# Substitutions in a nanobody directed at ribosomal protein eS24

The surface covered by this nanobody consists mainly of β-strands and an adjoining loop, where aliphatic side chains lie among lysines and acidic residues. It belongs to the small ribosomal subunit protein eS24 of Candidatus Bathyarchaeota. All structures and binding outcomes described here are computed rather than measured.

The target sequence is: MEIKFVSVKKNPLLNRKEVDFLIEQYSTKTPSRLEVKRKIAAEMKSSEETVFVKKMKTLTGSNITVGIANIYETSKIAELIEPEHIKKRNLKKEKKEEEAKK

The starting nanobody is: QVQLQESGGGLVQAGGSLRLSCAASGSISYPLIETWYRQAPGKQREWVATMLPFGYQHYASSVEGRFTLSRDNAKNTVYLQMNSLKPEDTAVYYCNLLDNGDDYWGQGTQVTVSS

Modelled complex:
């Protein structure tokens, strides 16, 4: 998958970058939110814990996914600022494997 | 809670132009991803163009160079300027808005291009 950051805005009031991104993924499946989160962290040289994908939409028939993400300066700031429902969507997959919660 | 209303469709000769509007009302959660699709009779719905919140625009190859997105934020309205129209552009055009995880769709506006 190839990610393109088509807009990057700094929000110094919230100590974060706000990005618009585009993913071209011809002949492959729609990327998961966690795959996108990891790719953004790698490309921005940031921790996965500071990256939050807010919205993603695959453009049917195009193999293009567009989205919006926040990238915080630290995970501590992210925990304080990012809305709880977004945090849950960004943690859903890997953190549930930690142990037999059930 | 978001209502979308498309307008500006109609009958036009090949080579002509139309401007479609998509007006959004209701409780809108910004930022938004705004998209146009079209569907011709007997065919699957086809992506046409997308505008990202900071103004980045992306177009299907079949319309690139002929169609242009723009936005009037004061009116919560996105426009699709369609130039050099071809009979193949004949379809019902739908606007779509991705808001806080929910997709909203308009009713569609008919565009008919005669040769």
């Amino acid at each position: 998958m190839e990610i393109k950051f088509v807009s990057v805005k700094k929000n110094p009031l919230l100590n974060r970058k706000e990005v618009d991104f585009l993913i071209e993924q011809y002949s492959t499946k729609t990327p998961s939110r966690l795959e996108v989160k990891r790719k953004i962290a790698a490309e921005m040289k940031s921790s996965e814990e500071t990256v939050f994908v807010k919205k993603m939409k695959t453009l049917t028939g195009s193999n293009i996914t567009v989205g919006i993400a926040n990238i915080y300066e630290t995970s501590k700031i992210a925990e304080l600022i990012e809305p709880e429902h977004i945090k849950k969507r960004n943690l859903k997959k890997e953190k549930k494997e930690e142990e037999a919660k059930k | 809670q978001v209502q979308l209303q498309e307008s500006g469709g109609g009958l036009v000769q090949a080579g002509g132009s139309l401007r479609l509007s998509c007006a959004a009302s209701g409780s809108i959660s910004y930022p938004l991803i705004e998209t146009w699709y079209r569907q011709a009779p007997g065919k699957q719905r086809e992506w046409v163009a997308t505008m990202l919140p900071f103004g980045y625009q992306h177009y299907a190859s079949s319309v690139e160079g002929r169609f242009t997105l723009s936005r009037d934020n004061a009116k919560n309205t996105v426009y699709l300027q369609m130039n050099s129209l071809k009979p193949e552009d004949t379809a019902v055009y739908y606007c779509n808005l991705l808001d806080n995880g929910d997709d909203y769709w308009g009713q569609g506006t008919q565009v008919t291009v005669s040769s």

Residues are numbered sequentially along each chain, not by an antibody scheme. In the starting model, the binder's CDR1 loop meets target Lys55, Val66 and Ile68, CDR2 lies around target Asp20 and Leu22, and CDR3 engages target Lys57. Each mutant is compared with its parent, the best design up to that point.

## 1. Leu52 to Phe

In this binder, changing Leu52 to Phe boosts predicted binding. The CDR2 leucine rests against target Asp20 and Val66; phenylalanine keeps both and also reaches target Val6, Phe21 and Leu22. The larger ring probably covers this mostly nonpolar patch more fully. Among other gains, binder Tyr56 forms a hydrogen bond to target Lys4. This mutant becomes the parent.

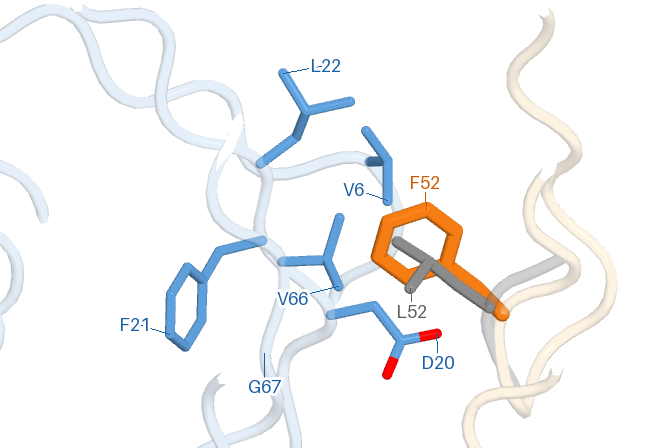
Leu52 to Phe, with the old side chain in gray, the new one in orange, and target residues including Val6, Asp20, Leu22 and Val66 in blue. Throughout, dashed lines are the polar contacts of just the one model drawn; the text counts only contacts that most of the models share.

## 2. Asp99 to Tyr

If Asp99 to Tyr is introduced, binding is expected to weaken greatly. The CDR3 aspartate forms a salt bridge with target Lys55, whereas the mutant cannot be placed reliably on the target. Losing the charge while adding a bulky ring may be responsible, but there are no dependable new contacts to support this. The parent is retained.

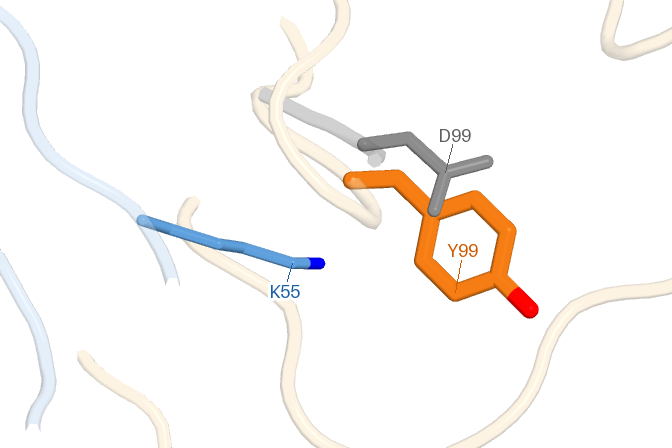
Asp99 to Tyr beside target Lys55, with the mutant superimposed on the parent's pose.

## 3. Thr35 to Val, Tyr56 to Asn and Leu98 to Ile

Modelled together, Thr35 to Val, Tyr56 to Asn and Leu98 to Ile appear to impair binding. Binder Val35 makes fuller contact with target Leu59, but binder Asn56 trades the hydrogen bond to target Lys4 for one to Ser7. Binder Ile98 keeps target Lys57 while losing Lys55 and Met56. The losses may outweigh the gains, although no single substitution can be blamed. None is kept.

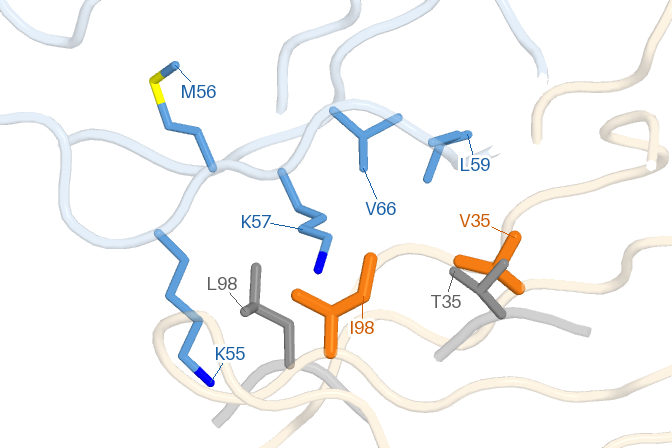
Leu98 to Ile and Thr35 to Val, with target Lys55, Met56, Lys57, Leu59 and Val66.

## 4. Pro31 to Arg

With Pro31 to Arg, predicted binding comes out far stronger than for the parent. The CDR1 proline touches target Ile68 and bonds through its backbone to target Lys55. Arginine preserves both contacts, lies against target Glu18, and hydrogen-bonds to target Asn70 and the backbone of Val19 and Ala69. Neighbouring binder Tyr30 gains hydrogen bonds to target Arg16 and Glu18.

Arginine's reach and multiple hydrogen-bond donors plausibly suit this polar site well enough to offset the like charge of target Arg16 nearby. The substitution is carried forward.

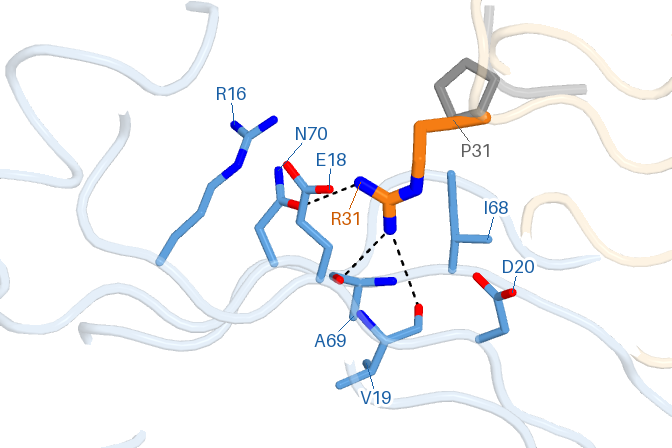
Pro31 to Arg among target residues including Arg16, Glu18, Val19, Ala69 and Asn70.

## 5. Pro53 to Tyr and Leu98 to Ile

The mutant combining Pro53 to Tyr and Leu98 to Ile brings neither gain nor loss in predicted binding. Binder Tyr53 gives up the proline's contacts with target Asp20 and Ile68, while binder Ile98 still meets target Lys55 and Lys57. A new salt bridge from binder Arg31 to target Asp20 may compensate. The parent is unchanged.

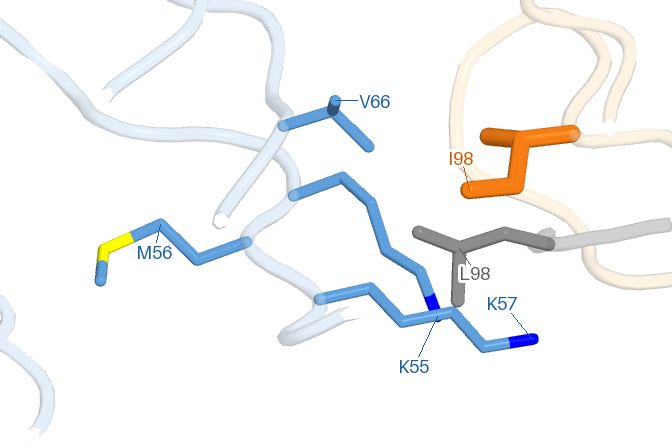
Leu98 to Ile, with target Lys55, Met56, Lys57 and Val66.

## 6. Glu34 to Leu and Asn100 to Glu

In this binder, Glu34 to Leu with Asn100 to Glu improves computed binding. Position 34 has no lasting target contact before or after. In CDR3, Asn100 only grazes the target, whereas Glu100 forms a salt bridge with target Lys54. This charge pairing is the visible explanation, though an indirect contribution from binder Leu34 cannot be excluded. Both substitutions enter the parent.

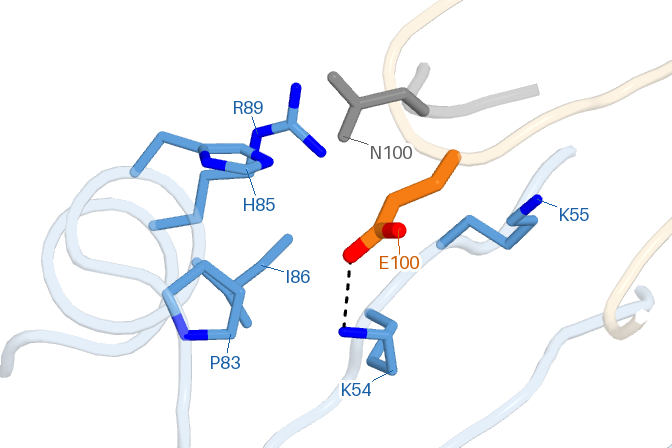
Asn100 to Glu, with target residues including Lys54, Lys55, His85 and Arg89.

## 7. Arg31 to Met, Pro53 to Leu and Phe54 to Tyr

If Arg31 to Met, Pro53 to Leu and Phe54 to Tyr are introduced, binding is predicted to fall sharply. Binder Met31 and Leu53 hold no stable contact, and binder Tyr54 retains only target Lys9. Binder Tyr30 also loses target Arg16 and Glu18. Methionine cannot reproduce arginine's hydrogen bonds, a likely factor, but the three substitutions are not separated here. All are discarded.

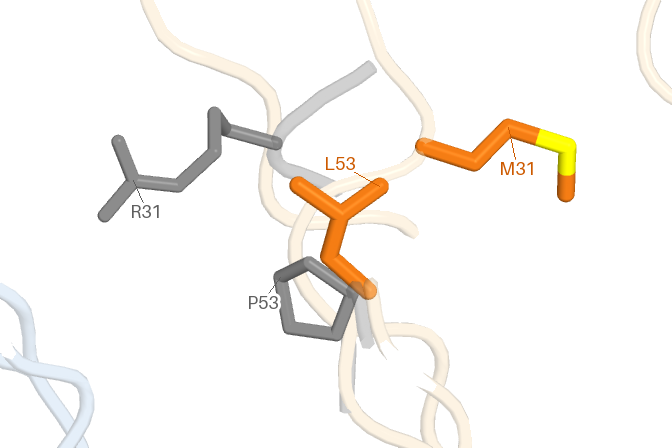
Arg31 to Met and Pro53 to Leu, with the parent superimposed on the new pose and no target residue near enough to be drawn.

## 8. Asp99 to Ile

The substitution modelled here is Asp99 to Ile, and it appears to weaken binding. In this background, either side chain only brushes target Lys55. Elsewhere, binder Glu100 loses its salt bridge with target Lys54, and binder Tyr30 its hydrogen bond to target Arg16, which suggests an indirect cost. The parent stands.

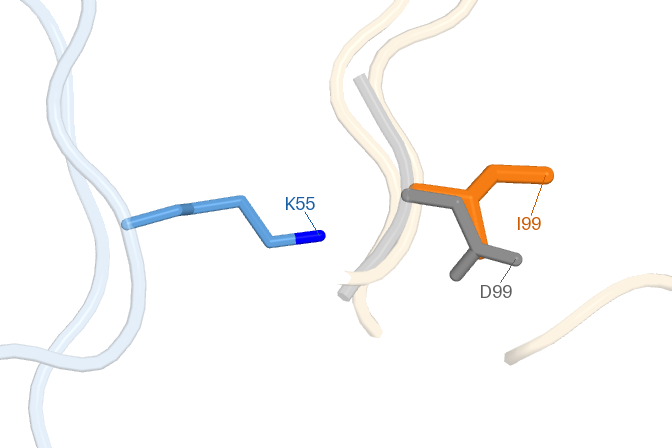
Asp99 to Ile beside target Lys55.

## 9. Tyr56 to Thr and Asp102 to Gly

With Tyr56 to Thr and Asp102 to Gly, computed binding comes out weaker than for the parent. Binder Thr56 still touches target Val6 but lacks the hydrogen bond to target Lys4, presumably because it is too short. Binder Gly102 makes a marginal contact with target Lys55, where aspartate had no steady partner. The lost bond is a plausible but unisolated cause, and neither substitution is kept.

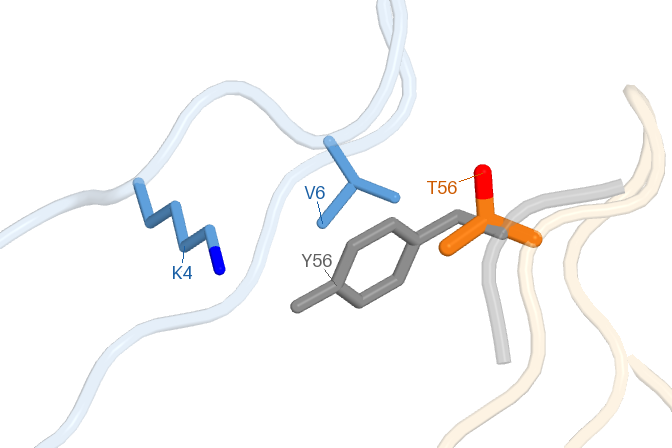
Tyr56 to Thr, with target Lys4 and Val6.

## 10. Pro53 to Ser, Asp99 to Ile and Asp102 to Gly

The mutant carrying Pro53 to Ser, Asp99 to Ile and Asp102 to Gly is one to keep, as it is predicted to bind better. Where binder Pro53 leaned on target Asp20 and Ile68, serine hydrogen-bonds to that aspartate through both backbone and side chain, although binder Phe54 loses its own hold on it. Binder Ile99 and Gly102 scarcely reach target Lys55.

Serine offers the carboxylate an amide hydrogen and a hydroxyl, both absent in proline. Since Asp99 to Ile alone is unfavourable, the gain probably arises from the other substitutions or from the combination. All three pass into the parent.

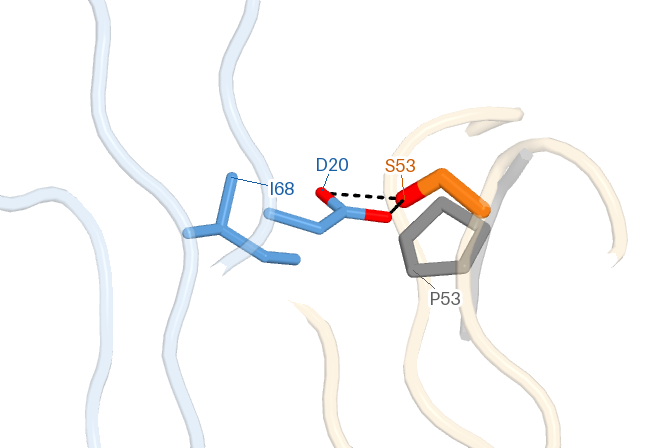
Pro53 to Ser, with target Asp20 and Ile68.

## 11. Gly101 to Asp

In this binder, Gly101 to Asp does not appreciably alter predicted binding. The CDR3 glycine has no persistent partner, whereas aspartate gains a hydrogen bond to target His85 and a salt bridge with target Arg89. Binder Asn96 meanwhile loses its hydrogen bond to target Lys57. That loss, or the cost of desolvating a charge, may cancel the gains. Glycine is retained.

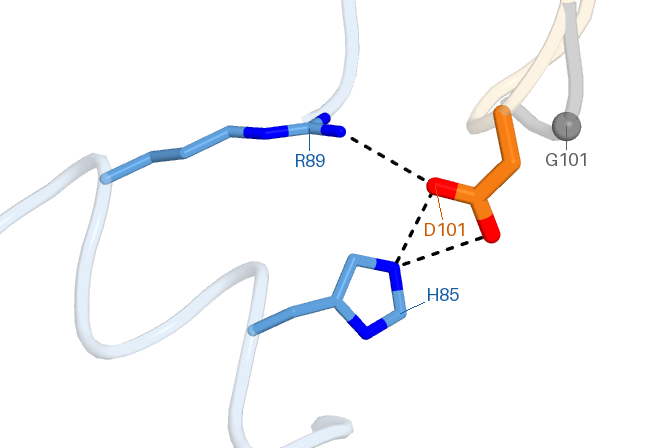
Gly101 to Asp, with target His85 and Arg89.

## 12. Phe54 to Met and His58 to Ser

If Phe54 to Met and His58 to Ser are introduced, binding is expected to stay about the same. Binder Met54 keeps target Ser7 but loses Lys9 and Glu18, and binder Ser58 only skims target Leu22, against which histidine rested. New contacts from binder Tyr30 and Tyr37, to target Lys9 and Leu59 respectively, do not clearly explain this tolerance. The parent is kept.

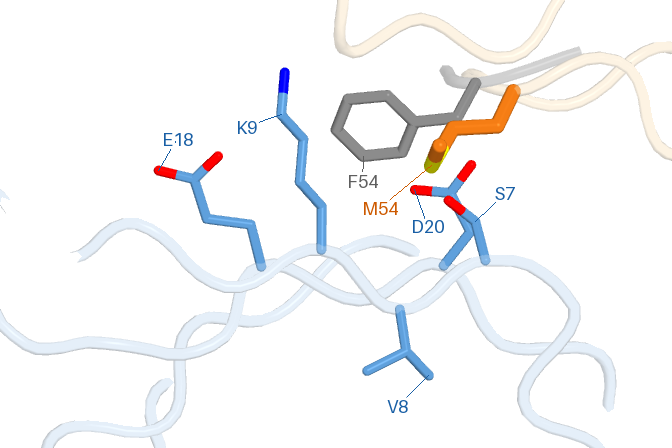
Phe54 to Met, with target residues including Ser7, Lys9 and Glu18.

## 13. Leu32 to Trp and His58 to Tyr

This mutant models Leu32 to Trp with His58 to Tyr, and the pair appears to leave binding unaffected. Binder Trp32 loses the leucine's faint contact with target Ile68. Binder Tyr58 keeps target Leu22 and adds target Ile64 and a hydrogen bond to Glu24. However, binder Ser53 loses its bonds to target Asp20, so gains and losses may balance. Neither substitution is adopted.

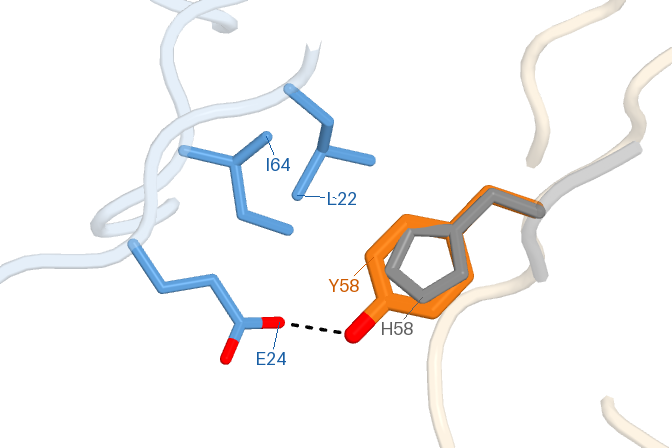
His58 to Tyr, with target Leu22, Glu24 and Ile64.

## 14. Tyr30 to Val and Glu100 to Thr

With Tyr30 to Val and Glu100 to Thr, predicted binding is weaker than for the parent. Binder Val30 loses the tyrosine's packing and hydrogen bond with target Glu18. Binder Thr100 touches target Lys54 and Ile68, but gives up the salt bridge to that lysine and a hydrogen bond to target His85. Either loss of polar pairing could account for the decline, and the parent remains.

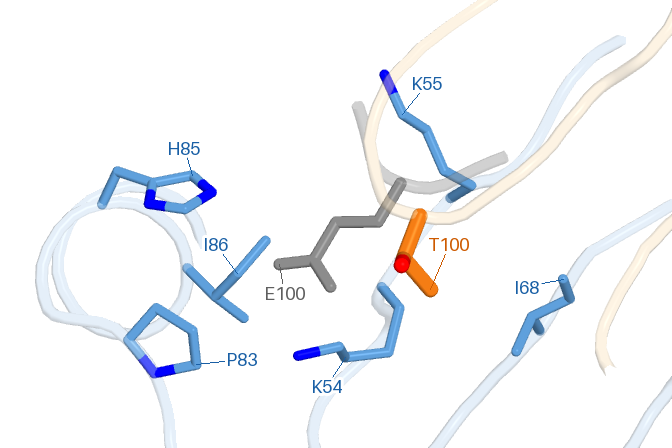
Glu100 to Thr, with target residues including Lys54, Ile68 and His85.

## 15. Phe54 to Val, Tyr56 to Thr and His58 to Arg

The mutant carrying Phe54 to Val, Tyr56 to Thr and His58 to Arg is one to drop, as it is predicted to bind worse. Binder Val54 loses target Lys9 and Glu18, binder Thr56 again lacks the bond to target Lys4, and binder Arg58 simply maintains contact with target Leu22. Binder Ser53 also releases target Asp20. Every mutant that shortens binder Tyr56 fares worse, which implicates that position, although it is never changed alone.

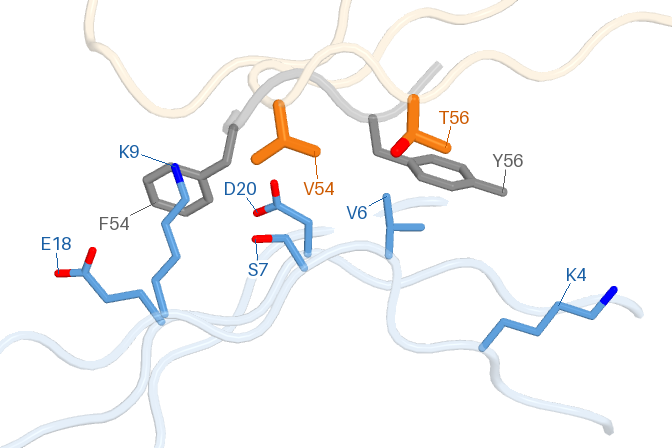
Phe54 to Val and Tyr56 to Thr, with target residues including Lys4, Val6, Ser7 and Lys9.

## 16. Leu32 to Ile, Thr50 to Ala and Asp103 to Tyr

In this binder, Leu32 to Ile, Thr50 to Ala and Asp103 to Tyr together greatly reduce predicted binding. The first two remove only glancing contacts with target Ile68 and Leu59. Binder Tyr103 still lies against target Lys57 but cannot form the aspartate's salt bridge, and binder Asn96 loses its hydrogen bond to the same lysine. Leaving that charge unpaired is a likely cost, though effects within the nanobody may contribute. The mutant is set aside.

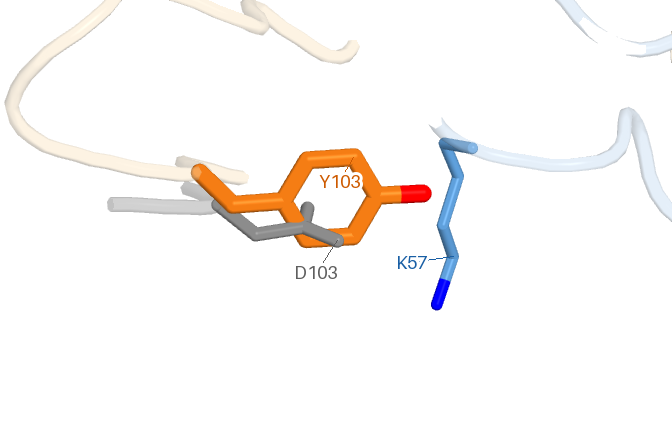
Asp103 to Tyr beside target Lys57.

## The final design and the target's preferences

The best design is mutant 10, which is predicted to bind far better than the starting nanobody and has a confidently modelled interface. It carries Pro31 to Arg, Glu34 to Leu, Leu52 to Phe, Pro53 to Ser, Asp99 to Ile, Asn100 to Glu and Asp102 to Gly.

Its sequence is: QVQLQESGGGLVQAGGSLRLSCAASGSISYRLILTWYRQAPGKQREWVATMFSFGYQHYASSVEGRFTLSRDNAKNTVYLQMNSLKPEDTAVYYCNLLIEGGDYWGQGTQVTVSS

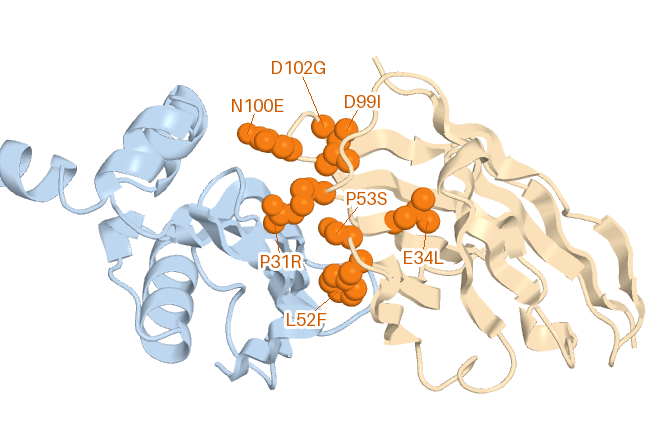
The final complex, with the target in pale blue, the binder in pale orange and side chains that differ from the start as orange spheres.

The predictions most clearly favour two binder residues, each introduced alone: arginine at 31, donating hydrogen bonds to target Asn70 and nearby strand backbone, and phenylalanine at 52, covering target Val6, Leu22 and Val66. Binder Ile33 and Trp47, never varied, extend the nonpolar contact across target Val66, Ile68, Leu59 and Ile64.

On the less direct evidence of combined substitutions, they favour complementary partners for the target's charges. These are acidic residues at binder positions 100 and 103 for target Lys54 and Lys57, tyrosines at 30 and 56 for target Glu18 and Lys4, and serine at 53 for target Asp20. Binder positions 58 and 101 tolerate some change, but added contacts there bring no predicted gain in the mutants examined.

The predictions disfavour tyrosine at binder position 99, and combinations that remove Arg31, shorten Tyr30 or Tyr56, or neutralise Glu100 or Asp103 of the binder. Overall, they favour aromatic cover of the target's nonpolar strand surface, with polar side chains of the length and charge to pair with the residues around it.